Designing a minibinder against regulatory protein RecX from Katanobacteria

Target sequence: MIEEKTFQKIYSKALNFVSDIPRTRKEVLDRLDRYVFKLTLDSEDKYELKLSVLTLLEEDGLINDERYVRDFINNFKLSSKPRSIRKIKYFLFKKGITSDLIERELSLLEGSVETGNIEKELNKAVSRYSGLEGYQLRSKLTSYLLRKGYDGDMVYNVVDTFLGVK

Starting binder: SKEEIKELREFIAEMNEILERAIKQFEADGGKSEFLRNIIRSAARLKNLAEDQLKIAIEELARQ

A model of the two together, with the target as the first chain:
Amino acid sequence: MIEEKTFQKIYSKALNFVSDIPRTRKEVLDRLDRYVFKLTLDSEDKYELKLSVLTLLEEDGLINDERYVRDFINNFKLSSKPRSIRKIKYFLFKKGITSDLIERELSLLEGSVETGNIEKELNKAVSRYSGLEGYQLRSKLTSYLLRKGYDGDMVYNVVDTFLGVK
Amino acid sequence: SKEEIKELREFIAEMNEILERAIKQFEADGGKSEFLRNIIRSAARLKNLAEDQLKIAIEELARQ
């Protein structure tokens, strides 16, 4: 049986921990282990206390791994430094994010990042072929972007939109 | 008890520190962070509970 005072004290320590910087569910759970370690409770009561605090933090919107991953990925998108997808997956995996969540949020990122990246590449190609017009320009822009590995439908849409055909 | 009152006052002080930091950051971010709003709400709730308990503890001590 866990006293309300003890619950409030542990919750407040976790609240302070998450108020500092964003934390994942695993990070909070690991920290809760430290907070309850010193308590004179048996293992079952410590486990229940940790889960009860964790559950309330989730209900209060103070732990949200989906938000954590989205914010993490958005920070790299706003950064001008490209990061390998493998390194992003490894970092998030080490933070205790599930593989399903990692893959889902990265698929959303790749769509958004790919759109932004293709526009940057289009601008480079436009500068490179500035003396061309019409069909010749379209052909050069399209070939340039296809060689970079972008999806064909995306390439055609971006190029045709730029040239005013759509 | 006197010890319970001391502990409640320390807890309230801790919640005030969290509130002060979170409110300052919330205003600096233009009041748009739902996460900071959730922190403020949770800390305020804990503070209010502790203030209620403090009132009862003070009244109980006064009757001894």

All structures and binding effects described here are inferred by computation, not observed in experiments.

Mutant 1. R41Q replaces an arginine on the binder's second helix that makes no lasting contact with the target. In this model, the edit appears to leave the binder no better or worse at binding. The glutamine finds no steady partner either, so the charge here probably matters little. The starting design remains the parent sequence, the best so far and the one that receives the next edit.

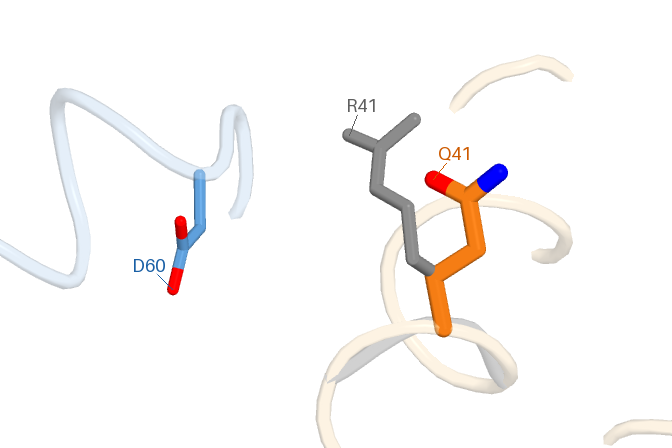
R41Q near target D60, with the old side chain in gray, the new one in orange and target residues in blue. Only one of the repeated predictions is pictured each time, with dashes for its possible hydrogen bonds; some don't hold up in repeat predictions, and the text doesn't count them.

Mutant 2. S42F changes the next residue, a serine that hydrogen-bonds to target Y11 and rests against target L15. The S42F form is predicted to perform far worse than the parent sequence and is dropped. The model cannot place it confidently on the target. A rigid aromatic ring probably does not fit where the serine sat, and it has no hydroxyl to offer.

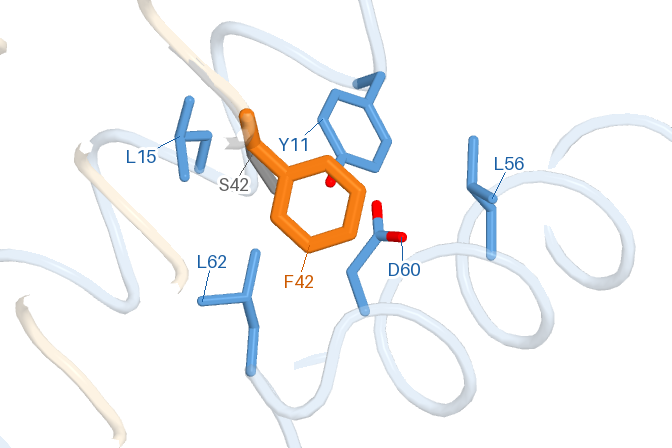
S42F laid onto the earlier design's pose, with target Y11, L15, L56, D60 and L62.

Mutant 3. A43L enlarges a second-helix alanine that only grazes target L15. This variant's affinity is estimated to be much lower than the parent's, and it is discarded. No reliable bound arrangement emerges. A light contact need not mean spare room: leucine may crowd the target or the binder's own helices.

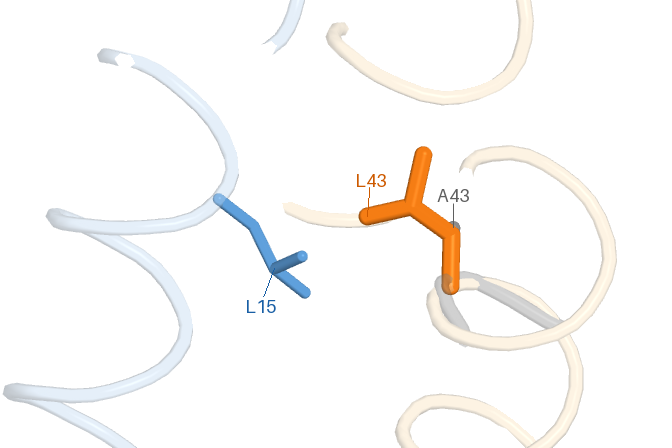
A43L beside target L15.

Mutant 4. I39L/S42R alters two second-helix residues: I39, which lies against target S19 and L62, and the serine beside target Y11 and L15. Predicted binding is flat relative to the parent, so the pair is not kept. L39 retains both contacts and also reaches L15. R42 leans on Y11 and forms a salt bridge with target D60, while binder R45 loses its own bridge to D60. On the first helix, binder E14 gains a hydrogen bond to target S12, and M15 meets target L15. Trading one arginine for another at D60 may explain the lack of net gain.

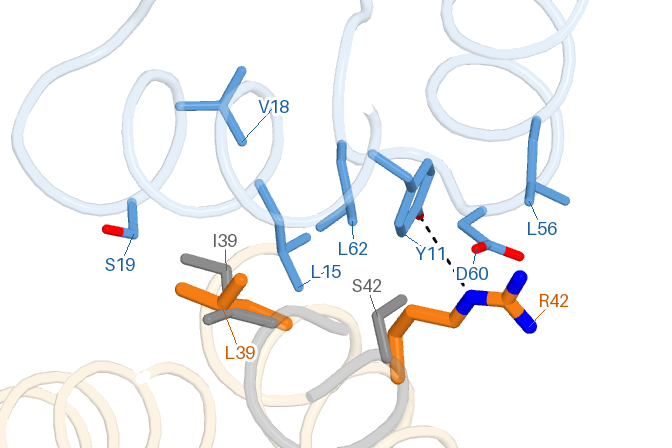
I39L/S42R with target Y11, L15, V18, S19, L56, D60 and L62.

Mutant 5. F35I replaces a second-helix phenylalanine that sits against target L62 and R67. In this model, the edit appears to make the binder worse at binding, and F35 stays. The mutant's position on the target is uncertain. Isoleucine is also hydrophobic, but it may lack the reach and flat face needed to cover this patch.

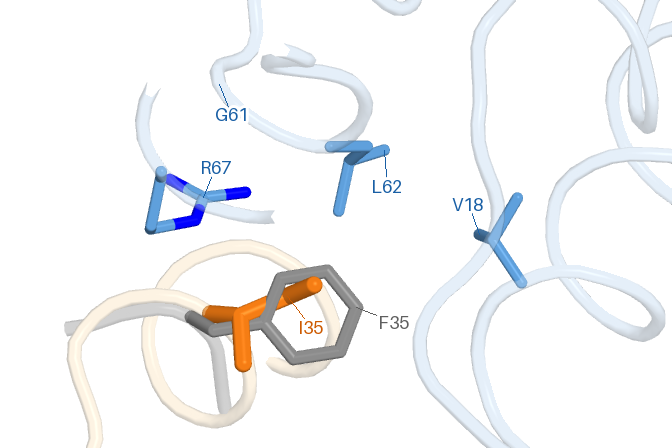
F35I with target V18, G61, L62 and R67.

Mutant 6. N38D changes a second-helix asparagine that hydrogen-bonds to the backbone of target D60. The N38D form is expected to perform far worse than the parent and is set aside. There is no trustworthy complex to inspect, but chemistry suggests a reason. Aspartate has nearly the same shape, yet it cannot donate a hydrogen bond as the amide does, and it puts a negative charge beside an acidic residue.

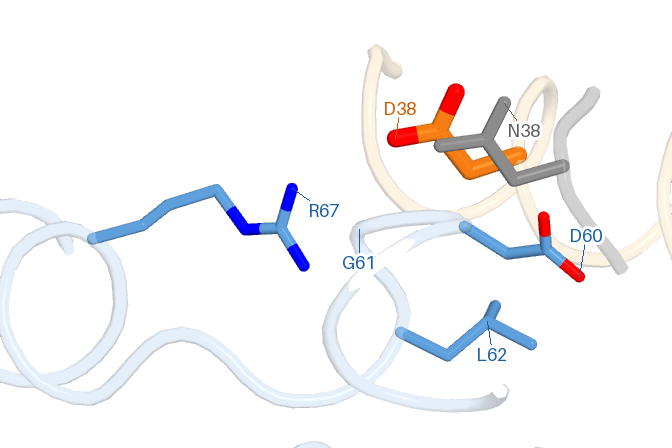
N38D with target D60, G61, L62 and R67.

Mutant 7. E7D shortens a glutamate on the first helix that forms a salt bridge with target K5. The variant's estimated affinity is close to that of the parent, which is retained. D7 has no steady target contact, and binder R21 also loses its hydrogen bond to target N16. The bridge from position 7 seems dispensable, as solvent-exposed charge pairs often are.

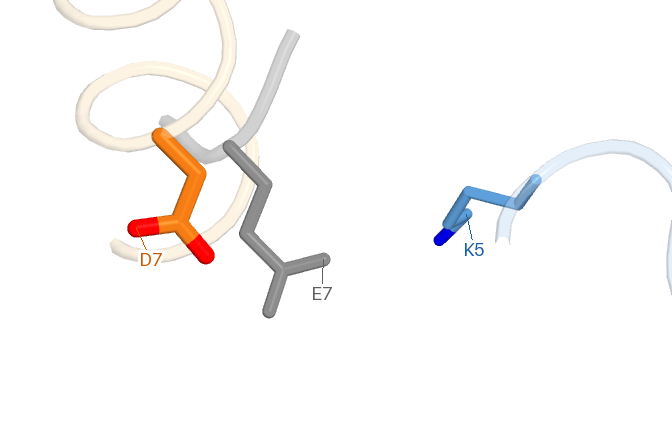
E7D beside target K5.

Mutant 8. Q25R replaces a first-helix glutamine with no persistent target contact. Predicted binding goes up, and this mutant becomes the parent sequence. R25 hydrogen-bonds to the backbone of target S19. Arginine's extra length probably bridges a gap that glutamine could not, and its positive charge may suit the neighboring target D20.

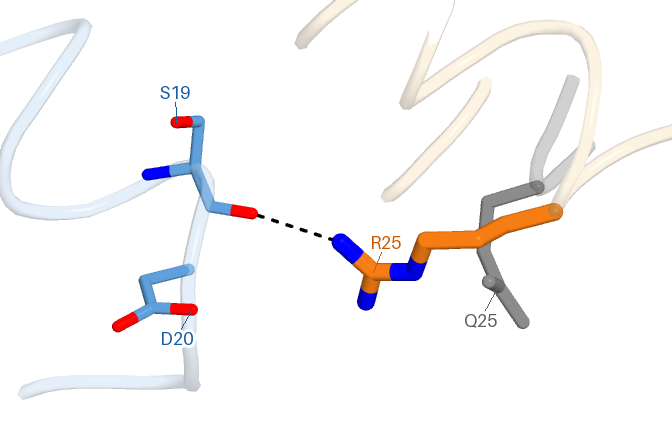
Q25R with target S19 and D20.

Mutant 9. F11I changes a first-helix phenylalanine that, in the current parent, rests on target S12. In this model, the edit appears to leave the binder much better at binding, and it is carried forward with Q25R. I11 still touches S12, but other contacts shift. Binder M15 now lies against target S12 and L15, and binder S42 moves its hydrogen bond from target Y11 to D60. The smaller side chain may let both helices settle more snugly. The same substitution fared differently at position 35, so the surroundings matter as much as the swap.

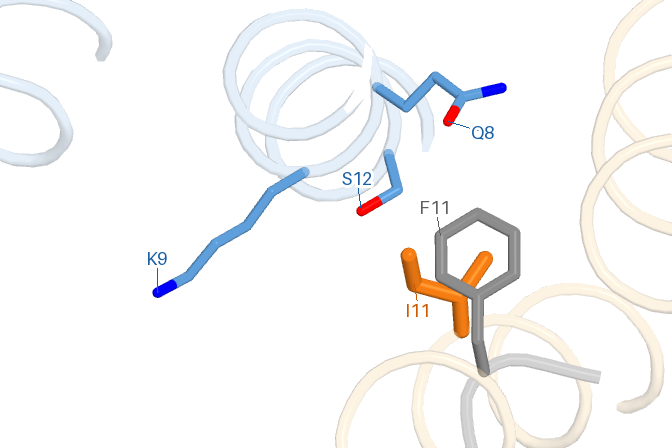
F11I with target Q8, K9 and S12.

Mutant 10. S42K/L49Y edits the second helix twice, at the serine that now touches target L15 and hydrogen-bonds to D60, and at a leucine resting on target Q8. This form is predicted to perform worse than the parent, and neither edit is kept. K42 contacts L15 and makes a salt bridge with D60, while Y49 stays against Q8. Binder E7 gains a bridge to target K9, but binder Q53 loses a hydrogen bond to Q8. The added bulk may outweigh the new charge pairs, though either edit could be responsible.

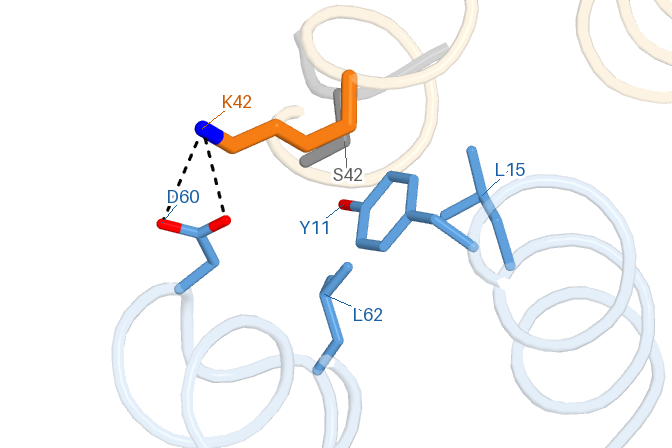
S42K with target Y11, L15, D60 and L62.

Mutant 11. I18V/I39L changes an isoleucine on each helix: I18 touches target L15 and N16, and I39 now touches only target S19. The variant's affinity is estimated to be higher than the parent's, and both edits join the parent sequence. V18 keeps only the N16 contact, while L39 covers S19 and L62. Binder I11 also reaches target K9, and binder R21 hydrogen-bonds to N16. Trimming one side chain and reshaping the other may improve the fit. Neither edit is tested alone, and I39L brought no net gain alongside S42R, so the credit belongs to the pair.

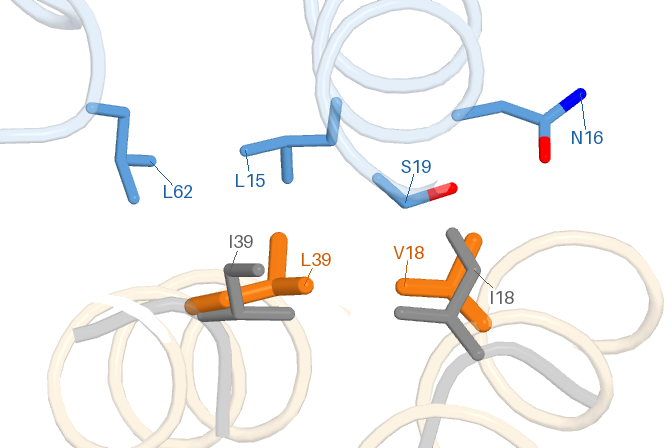
I18V/I39L with target L15, N16, S19 and L62.

Mutant 12. E4Y replaces a glutamate near the start of the binder's first helix that lies along target K5 and forms a salt bridge with it. Computed binding holds level, and the parent is unchanged. Y4 still rests on K5, without the bridge. Either the ring's contact with the lysine compensates, or the charge pair contributes little.

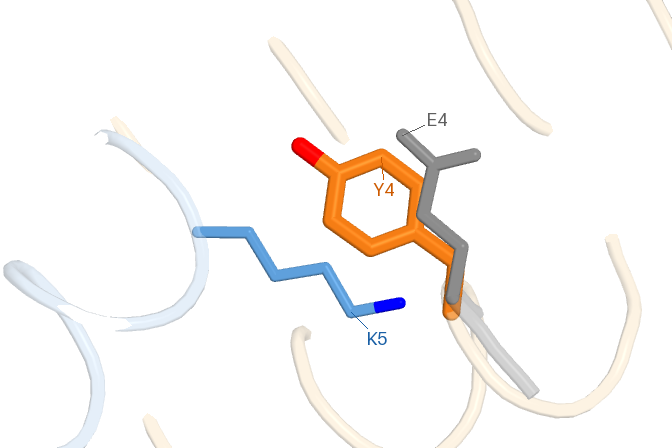
Binder edit E4Y beside target K5.

Mutant 13. L49D puts an acid in place of a second-helix leucine that now only brushes target E4 and Q8. In this model, the binder appears neither better nor worse at binding, so L49 stays. D49 just skims Q8. Tolerance of so different a side chain suggests that this position lies at the rim of the interface.

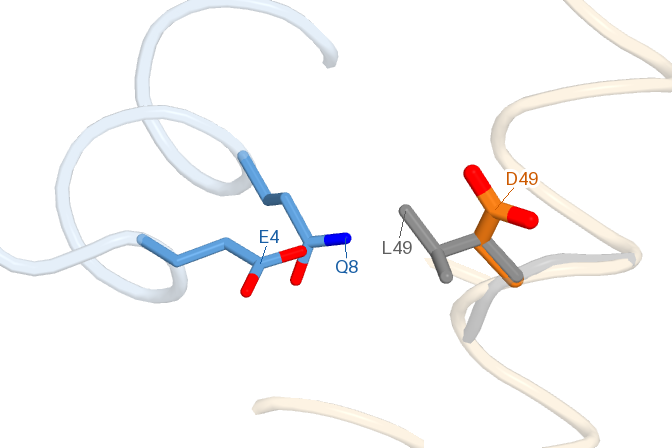
L49D with target E4 and Q8.

Mutant 14. E14T/A43G changes a first-helix glutamate that hydrogen-bonds to target S12 and N16 and lies against the latter, along with the alanine that grazes target L15. This form is predicted to perform on a par with the parent and is not adopted. T14 keeps touching N16 but loses the hydrogen bonds, G43 remains barely in reach of L15, and binder V18 picks up target S19. The lost bonds seem inessential, unless the other changes offset them. Position 43 appears to accept shrinking more readily than enlargement.

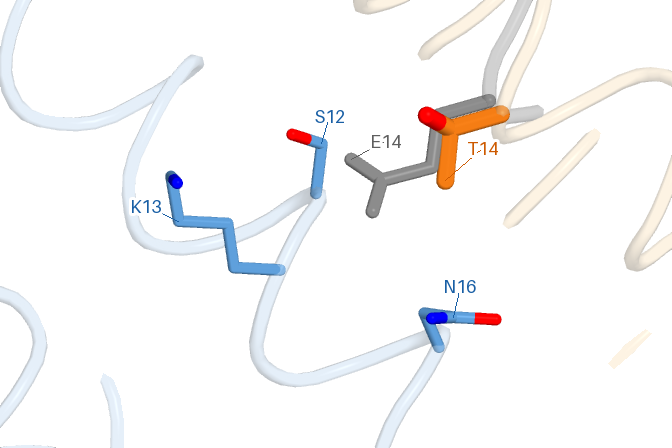
E14T with target S12, K13 and N16.

Mutant 15. V18E replaces the binder's first-helix valine that rests on target N16. Its affinity is estimated to be far below the parent's, and V18 is retained. E18 hydrogen-bonds to target S19, but binder E4 loses its hold on target K5, and I11 leaves target S12. A partly buried charge is costly to strip of water, and accommodating it may displace the first helix. A new hydrogen bond does not necessarily repay that cost.

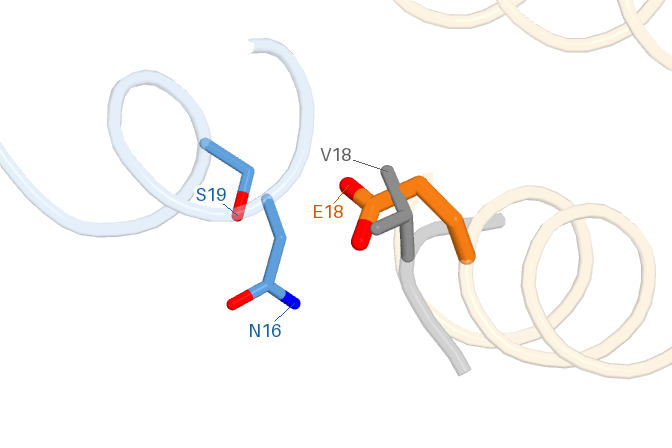
Binder edit V18E with target N16 and S19.

Mutant 16. L8N/L39H makes two binder leucines polar: L8 on the first helix has no steady target contact, while L39 lies against target S19 and L62. Predicted binding falls sharply, and both edits are rejected. N8 hydrogen-bonds to target K5, and H39 keeps the leucine's contacts while bonding to the backbone of target L15. Binder E7 gains contacts with target K5 and K9, and Q53 bonds to K5. As in the previous mutant, however, binder E4 leaves K5 and I11 leaves target S12. Histidine may suit this greasy patch poorly, or losing L8 may loosen the binder's own core; the pair cannot tell us which.

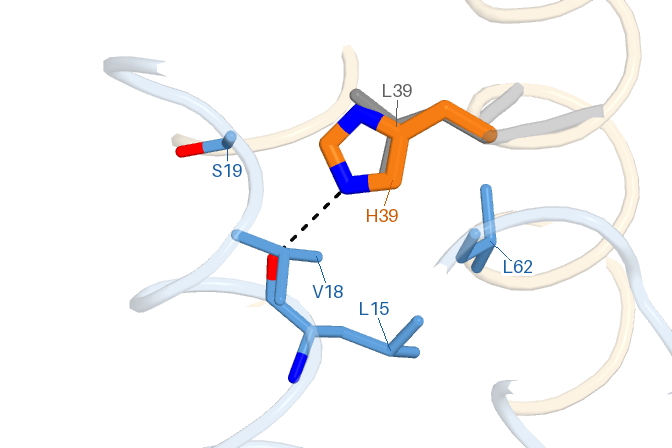
L39H with target L15, V18, S19 and L62.

The best design overall is mutant 11, carrying F11I/I18V/Q25R/I39L. It is predicted to bind far better than the starting design, with a confidently modelled interface.

Final binder: SKEEIKELREIIAEMNEVLERAIKRFEADGGKSEFLRNLIRSAARLKNLAEDQLKIAIEELARQ

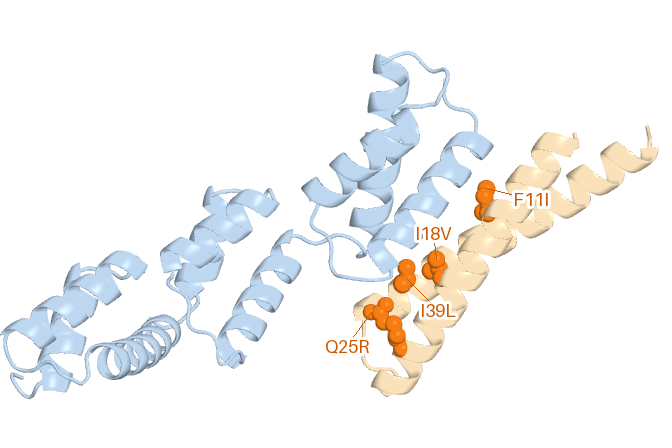
The final complex, with the target in pale blue, the binder in pale orange and the side chains that differ from the start as orange spheres.

For this target, the predictions favor compact hydrophobic side chains on the binder's first helix. I11, M15 and V18 cover the target helix from Q8 to N16, and beyond them the long hydrogen-bond donors R21 and R25 engage target N16 and S19. On the second helix, the predictions favor an aromatic ring at 35 against target L62, leucine at 39 (in company with V18), an amide at 38 for the backbone of target D60, and small residues at 42 and 43. Binder L46, resting on target Q8 and S12, is also part of the interface but goes untested.

Binder positions 4, 7, 41 and 49, and probably 14, tolerate at least some substitution. The predictions argue against an acid at 18 or 38, a phenylalanine at 11 or 42, isoleucine at 35, leucine at 43, and making 8 and 39 polar together. Overall, they favor a close fit at the center of the interface over extra salt bridges or hydrogen bonds that disturb it.